Researcher: The binder covers a largely helical surface of a DUF1844 domain-containing protein from the Cyanobacteriota/Melainabacteria group. The target sequence is: MRNDSDTNIAVPIAQDRLQGLEQELLAAETKYGLQSGEAGLALMALVEFLQTRPGNEERIKRLNERIDEIYEIYKAACEE

The starting 79-residue minibinder is: SKKELREEKKKMLRKVGERNPENGELVERAIDIIETDDYEEFREFMEELEENASEETEEILFLISYFYRYGIKEEEEEQ

Here is the predicted structure of the unmutated complex.
């Protein structure tokens, strides 16, 4: 039986942080809903991290669209 | 204009307070932060809410975070 686990290939510290943020987003979506304020907050944290890294421009755009959609829900609720 | 956007932000926060009267003090505090444009107060407010985040406060936390991070996209008006 050779290594049962971890090739511990150089997973960057940045990747570990990204994974944590993605897990927080999933948790917020699962517990509170895809268009909840908690999901929105997790999306913002994820965007803020991704903005410090090159190569994520299209993902950031899609995440910002989701954040804007959540904001529009609050805005629509206020326009009555 | 910057004034019109500020009034829109305050209007949204007031609506939150109307729907959730139990959050009235937090809503008034958020409105004061918008009125004064006080970044240090914003940071303190965010830290307190994040430490005590709940279902009742997430709406306020999201809105004020959105206002200070995204500015309702008026940054594009100059370009």
């Amino acid at each position: 039986m050779r290594n049962d686990s971890d090739t511990n290939i150089a997973v960057p510290i940045a990747q570990d942080r990204l994974q944590g943020l993605e897990q927080e987003l999933l948790a917020a979506e699962t517990k509170y809903g895809l268009q909840s304020g908690e999901a929105g907050l997790a999306l913002m944290a994820l965007v803020e991290f991704l903005q410090t890294r090159p190569g994520n421009e299209e993902r950031i755009k899609r995440l910002n669209e989701r954040i804007d959609e959540i904001y529009e829900i609050y805005k629509a609720a206020c326009e009555e | 204009s910057k004034k019109e956007l500020r009034e829109e932000k305050k209007k949204m926060l007031r609506k939150v307070g109307e729907r959730n009267p139990e959050n009235g003090e937090l809503v008034e505090r958020a409105i004061d932060i918008i009125e004064t444009d006080d970044y240090e107060e914003f940071r303190e407010f965010m830290e307190e809410l994040e430490e005590n985040a709940s279902e009742e406060t997430e709406e306020i936390l999201f809105l004020i975070s959105y206002f200070y991070r995204y500015g309702i996209k008026e940054e594009e008006e100059e370009q």

What does that surface look like?

Modeller: Every structure and binding effect here is a prediction; none is measured. The target presents a hydrophobic patch of L41, M44, I67, I70, Y71 and Y74, bordered by charged residues such as E38, E48, D68 and K75. The binder meets it with helices 1 and 4. Each step edits the binder and is compared with the working design, the best so far.

Researcher: For the first step, is K11E+I72L a predicted upgrade or downgrade?

Modeller: Neither; a sideways move. K11 in helix 1 only grazes the target's C78, and glutamate makes no lasting contact. Position 72 in helix 4 stays clear of the target with either side chain. The starting sequence remains the working design.

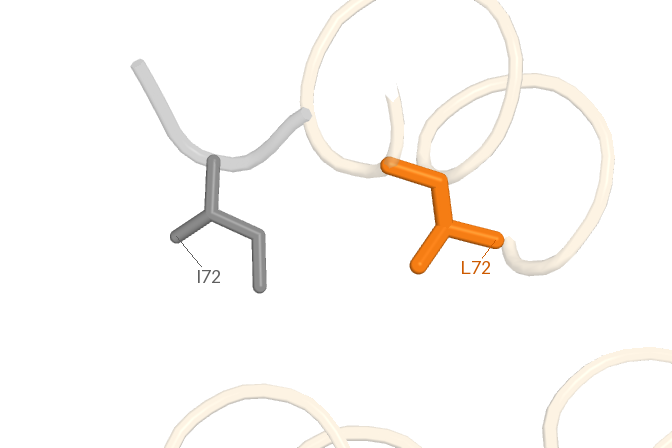
I72L, with the old binder overlaid on the new pose, has the old side chain in gray and the new in orange; target residues, blue in these close-ups, are too distant to appear. These views use one predicted model apiece and draw its polar contacts as dashes; the description keeps to bonds found in a majority of the models.

Researcher: What is the expected outcome of E8A+E59L+Y66F?

Modeller: Probably much weaker binding, so the edits are dropped. In the working design, E8 in helix 1 forms a salt bridge with the target's K75. In helix 4, E59 rests against the target's Y74, while Y66 lies on its M44, I67 and Y71 and hydrogen-bonds to its D68. Alanine removes the charge and phenylalanine the hydroxyl, which could both matter, but the variant cannot be placed reliably and no one edit can be blamed.

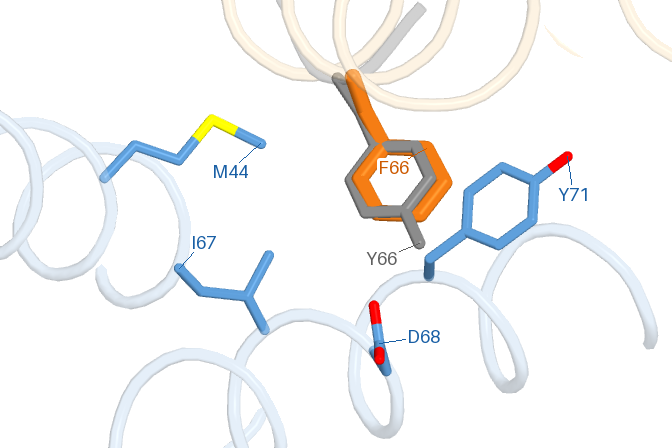
Y66F is shown with the target's M44, I67, D68 and Y71.

Researcher: With E55Y, does the binder hold on any differently?

Modeller: Not really; the predicted hold is about the same. Position 55 in helix 4 leans on the target's Y32 as either glutamate or tyrosine. Pairing aromatic rings apparently adds little here, so E55 stays.

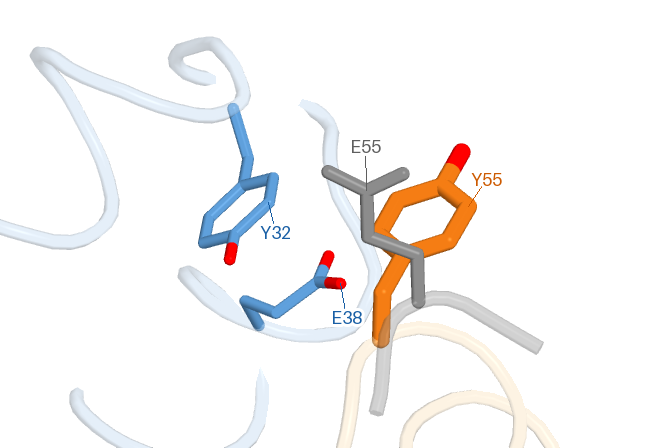
E55Y is shown with the target's Y32 and E38.

Researcher: Does K15R+K73Y gain or lose affinity?

Modeller: Neither; computed affinity is roughly conserved. In helix 1, arginine keeps lysine's contact with the target's C78 and adds a hydrogen bond to its backbone. In helix 4, tyrosine gives up K73's salt bridge to the target's D68. The changes may offset each other, or both may be minor. Neither is kept.

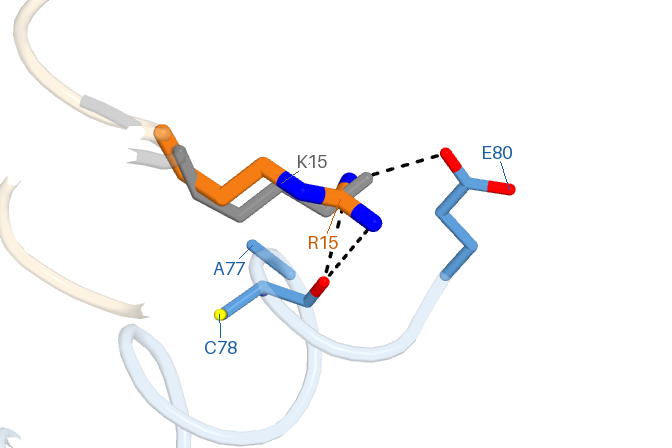
K15R is shown with the target's A77, C78 and E80.

Researcher: Does F62L+F67H+R69K make the binder more or less sticky?

Modeller: Far less sticky, by prediction, and it is discarded. All three sit in helix 4. F62 nestles among the target's G37, G40, L41, M44, I67, I70, Y71 and Y74, where the glycines leave room for a ring. F67 touches the target's Y71, and R69 pairs with its E48. Leucine may underfill the space around F62, but with simultaneous edits and no trustworthy pose, that is only an inference.

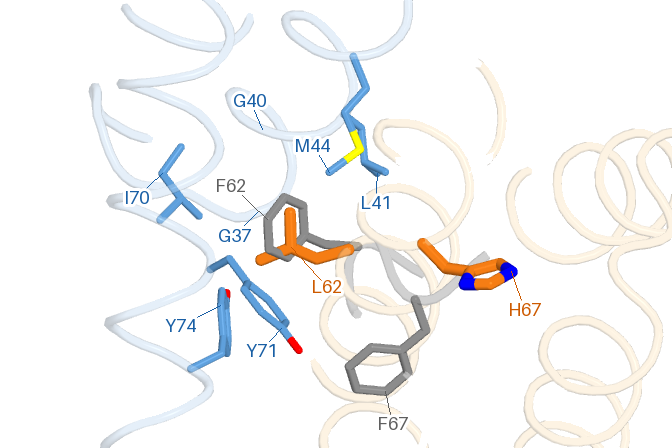
F62L and F67H are shown with the target's G37, G40, L41, M44, I70, Y71 and Y74.

Researcher: Would R19E be expected to raise or lower binding?

Modeller: It would likely leave binding unchanged. Neither residue at this helix 1 position engages the target steadily. Elsewhere, the binder's K15 gains a hydrogen bond to the backbone of the target's A77, and the binder's R69 trades its salt bridge with the target's E48 for contact with V47. The reshuffle brings no net benefit, and R19 stays.

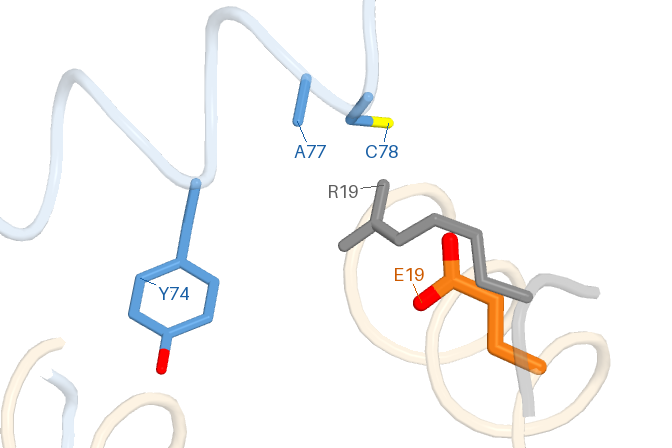
R19E is shown with the target's Y74, A77 and C78.

Researcher: Is K9V an upgrade or a downgrade?

Modeller: A predicted upgrade, and it enters the working design. K9 in helix 1 has no stable partner, whereas valine brushes the target's Y71. The binder's E8 also gains a hydrogen bond to that tyrosine, while the binder's F67 loses touch with it. A compact hydrophobic side chain may let helix 1 settle better against the ring, though valine's own contact is light.

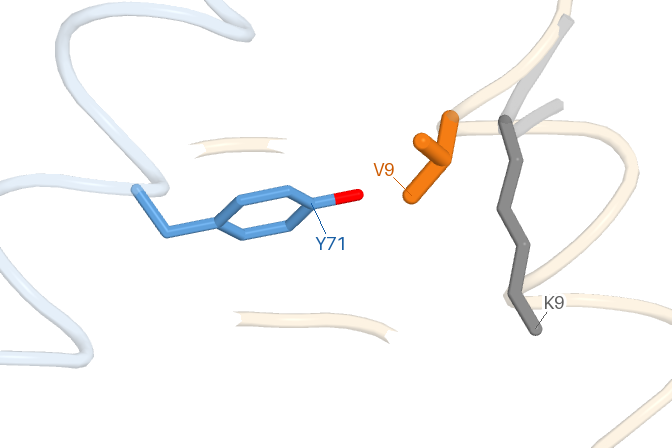
K9V is shown with the target's Y71.

Researcher: What outcome is expected from S65A?

Modeller: Probably unchanged binding. Serine and alanine at this helix 4 position both sit against the target's M44, suggesting the hydroxyl is dispensable. Nearby, the binder's R69 shifts its hydrogen bond from the target's M44 backbone to N64, and the binder's Y70 lets go of that asparagine. S65 is retained.

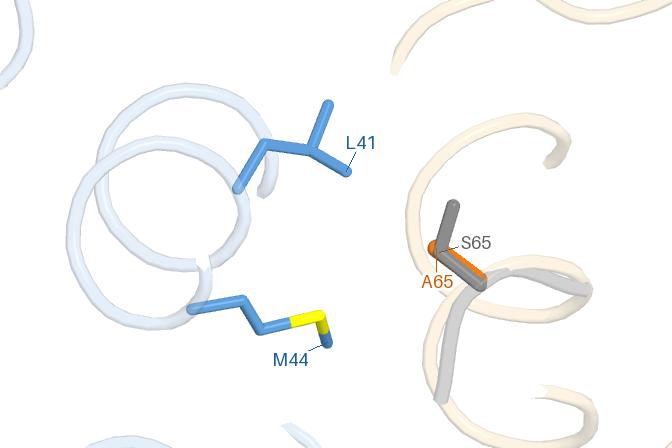
S65A is shown with the target's L41 and M44.

Researcher: If we swap in M12Q+K15I+Y66W, does the hold change?

Modeller: Yes, the modelled hold is far weaker, and the edits are left behind. M12 in helix 1 normally fits among the target's Y71, Y74, K75 and C78, a setting that should suit methionine better than polar glutamine. Isoleucine cannot make K15's side-chain hydrogen bond to the target's C78 backbone. Tryptophan is bulkier than Y66 and lacks the hydroxyl for the target's D68. Any of these could contribute; no dependable pose emerges to distinguish them.

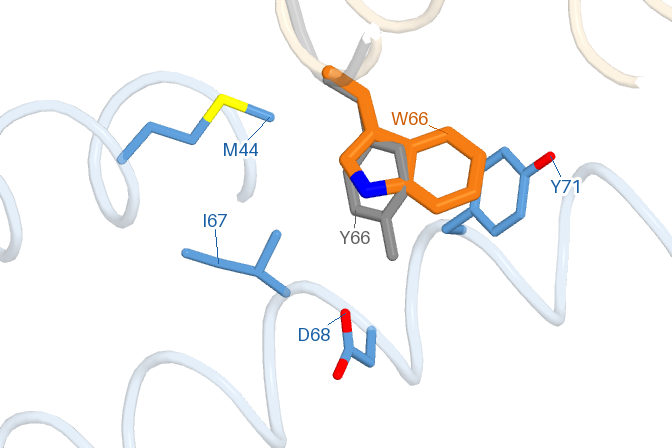
Y66W, with the variant overlaid on the earlier design's pose, is shown with the target's M44, I67, D68 and Y71.

Researcher: Is affinity gained or lost with E58Y+L63Y?

Modeller: Neither; predicted affinity is about level. In helix 4, Y58 removes a negative charge beside the target's E38, still touches that residue and reaches its L41. Position 63 switches from the target's Y71 to Y74. Meanwhile the binder's F62 loses the target's I67, and the binder's Y70 loses N64. The larger rings may cost as much in fit as they add, and they are not adopted.

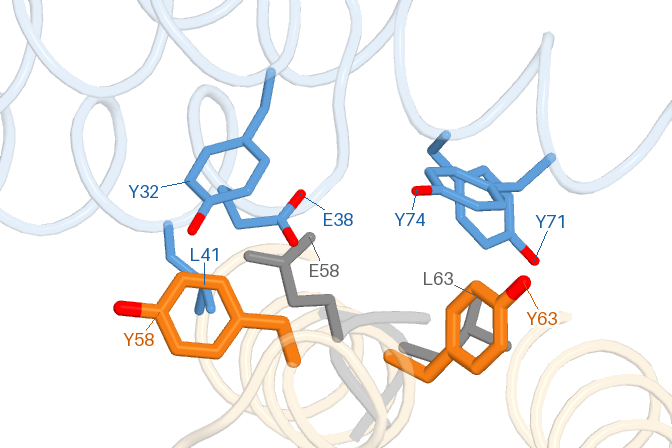
E58Y and L63Y are shown with the target's Y32, E38, L41, Y71 and Y74.

Researcher: Is the Y70H variant more or less sticky?

Modeller: About equally sticky, as modelled. The binder's Y70 in helix 4 hydrogen-bonds to the target's N64 and rests on its I67; histidine merely skims the target's D68. The binder's R69 also loses its bond to the target's M44 backbone. These contacts seem expendable, but without a gain Y70 stays.

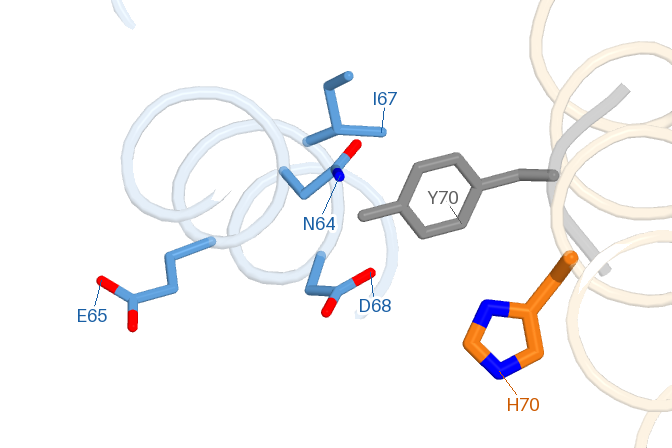
Y70H is shown with the target's N64, E65, I67 and D68.

Researcher: Would K11I raise or lower predicted binding?

Modeller: Neither, most likely. Isoleucine, like lysine, only just reaches the target's C78 from helix 1. This position is probably too peripheral for added hydrophobicity to pay, so K11 remains.

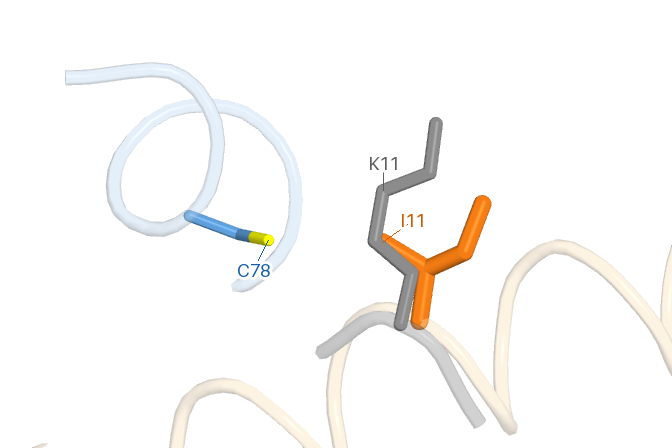
K11I is shown with the target's C78.

Researcher: Is V9K+S65V+R69E an upgrade or a downgrade?

Modeller: A predicted downgrade, so the working design stands. Restoring K9 removes the light contact with the target's Y71, and the binder's E8 loses its hydrogen bond there and its packing against the target's K75. V65 still touches the target's M44. E69 gives up arginine's contacts with that methionine and its salt bridge to the target's E48, which glutamate might repel. Undoing the earlier gain could explain the decline, so the other edits' shares are unclear.

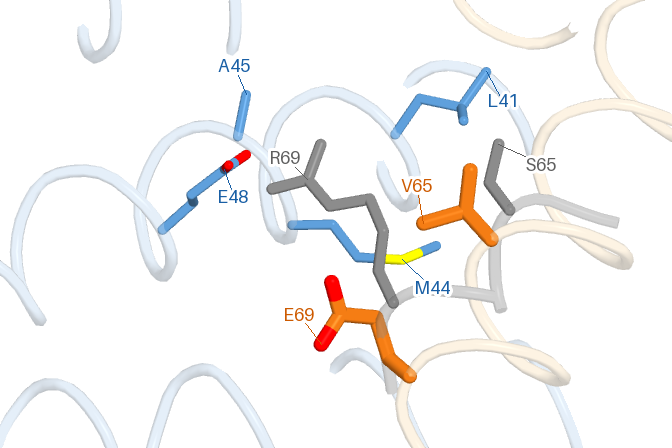
R69E and S65V are shown with the target's L41, M44, A45 and E48.

Researcher: What is the expected outcome of E58A+E59V?

Modeller: Probably improved binding, and both join the working design. In helix 4, A58 keeps contact with the target's E38 without the like charge, and V59 offers the target's Y74 a nonpolar neighbour in place of glutamate. The binder's R19 also gains a hydrogen bond to the target's A77 backbone. Charge relief and better packing are both plausible, but neither is isolated, and the earlier variant with Y58 removed the same charge without a net gain.

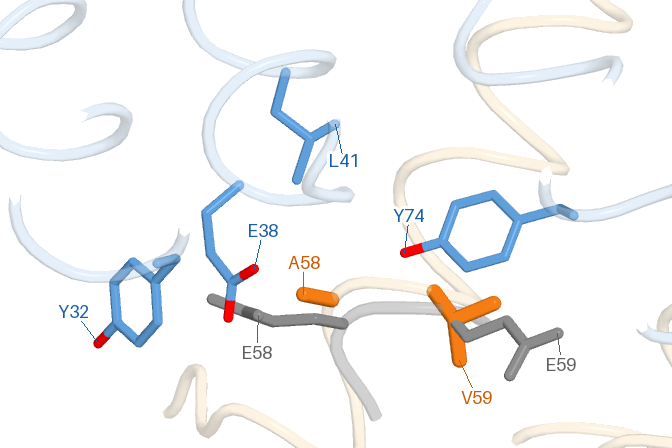
E58A and E59V are shown with the target's Y32, E38, L41 and Y74.

Researcher: With A53M, does the binder hold on differently?

Modeller: Not really, according to the prediction. A53 sits in a loop, out of contact, and the longer methionine reaches the target's L41. The extra contact brings no clear benefit, perhaps because a flexible side chain is costly to pin down. A53 stays.

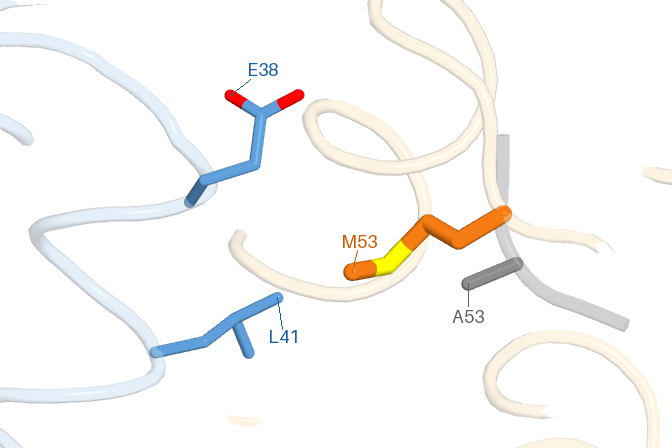
A53M is shown with the target's E38 and L41.

Researcher: Does F42L+E55P+L61T gain or lose affinity?

Modeller: It gains predicted affinity, and all three are carried forward. Position 42 in helix 3 has no steady target contact either way. P55 only brushes the target's Y32 and E38, where glutamate lay against Y32, and T61 keeps leucine's contact with the target's L41. These contacts do not explain the gain. Proline may suit the beginning of helix 4, but no edit can be credited alone.

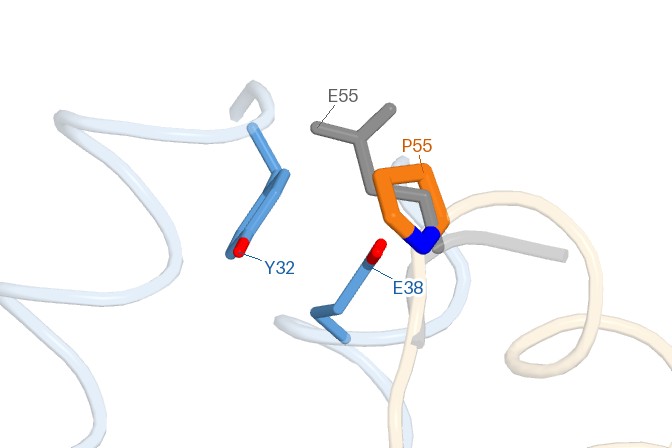
E55P is shown with the target's Y32 and E38.

Researcher: Does Y66L make the binder more or less sticky?

Modeller: Much less sticky in the prediction, so Y66 stays. From helix 4, leucine still touches the target's M44 and Y71, but loses its I67 and D68, including the hydrogen bond to the aspartate. This lone edit shows that the position matters, probably through tyrosine's reach, its hydroxyl or both. The earlier losing variants with F66 and W66 fit that reading, though they carried other edits.

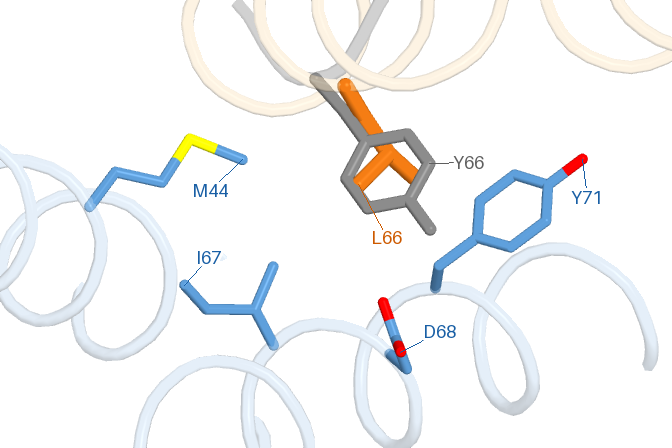
Y66L is shown with the target's M44, I67, D68 and Y71.

Researcher: Which design comes out best overall?

Modeller: The one carrying K9V+F42L+E55P+E58A+E59V+L61T. Its predicted binding is far better than the start's, and its interface is modelled with confidence. Its sequence is: SKKELREEVKKMLRKVGERNPENGELVERAIDIIETDDYEELREFMEELEENASPETAVITFLISYFYRYGIKEEEEEQ

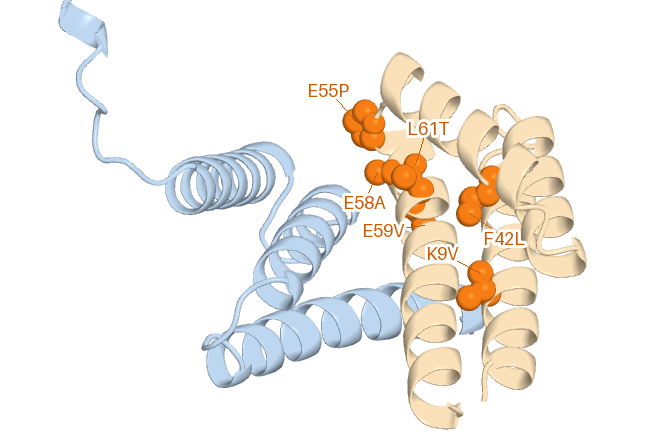
The final complex is shown with the target in pale blue, the binder in pale orange and side chains that differ from the start as orange spheres.

Researcher: What does this target want from a binder?

Modeller: The predictions favor an aromatic centre on binder helix 4. Y66, the best-supported requirement, spans the target's M44, I67 and Y71 and hydrogen-bonds to its D68. F62 fills the neighbouring hydrophobic patch. From helix 1, M12 lies among the target's Y71, Y74, K75 and C78, while E8 bonds to its Y71 and K75. F62, M12 and E8 look worth preserving, although each changes only alongside other edits.

Around that centre, the predictions favor compact, uncharged binder residues: V9 by the target's Y71, and A58 with V59 by its E38 and Y74. Serine or alanine serves at binder position 65, and extra bulk at 53 or 55 brings no clear gain. They argue against replacing Y66 with leucine or returning lysine to position 9 and, more tentatively, against acidic side chains facing the target's E38 or E48.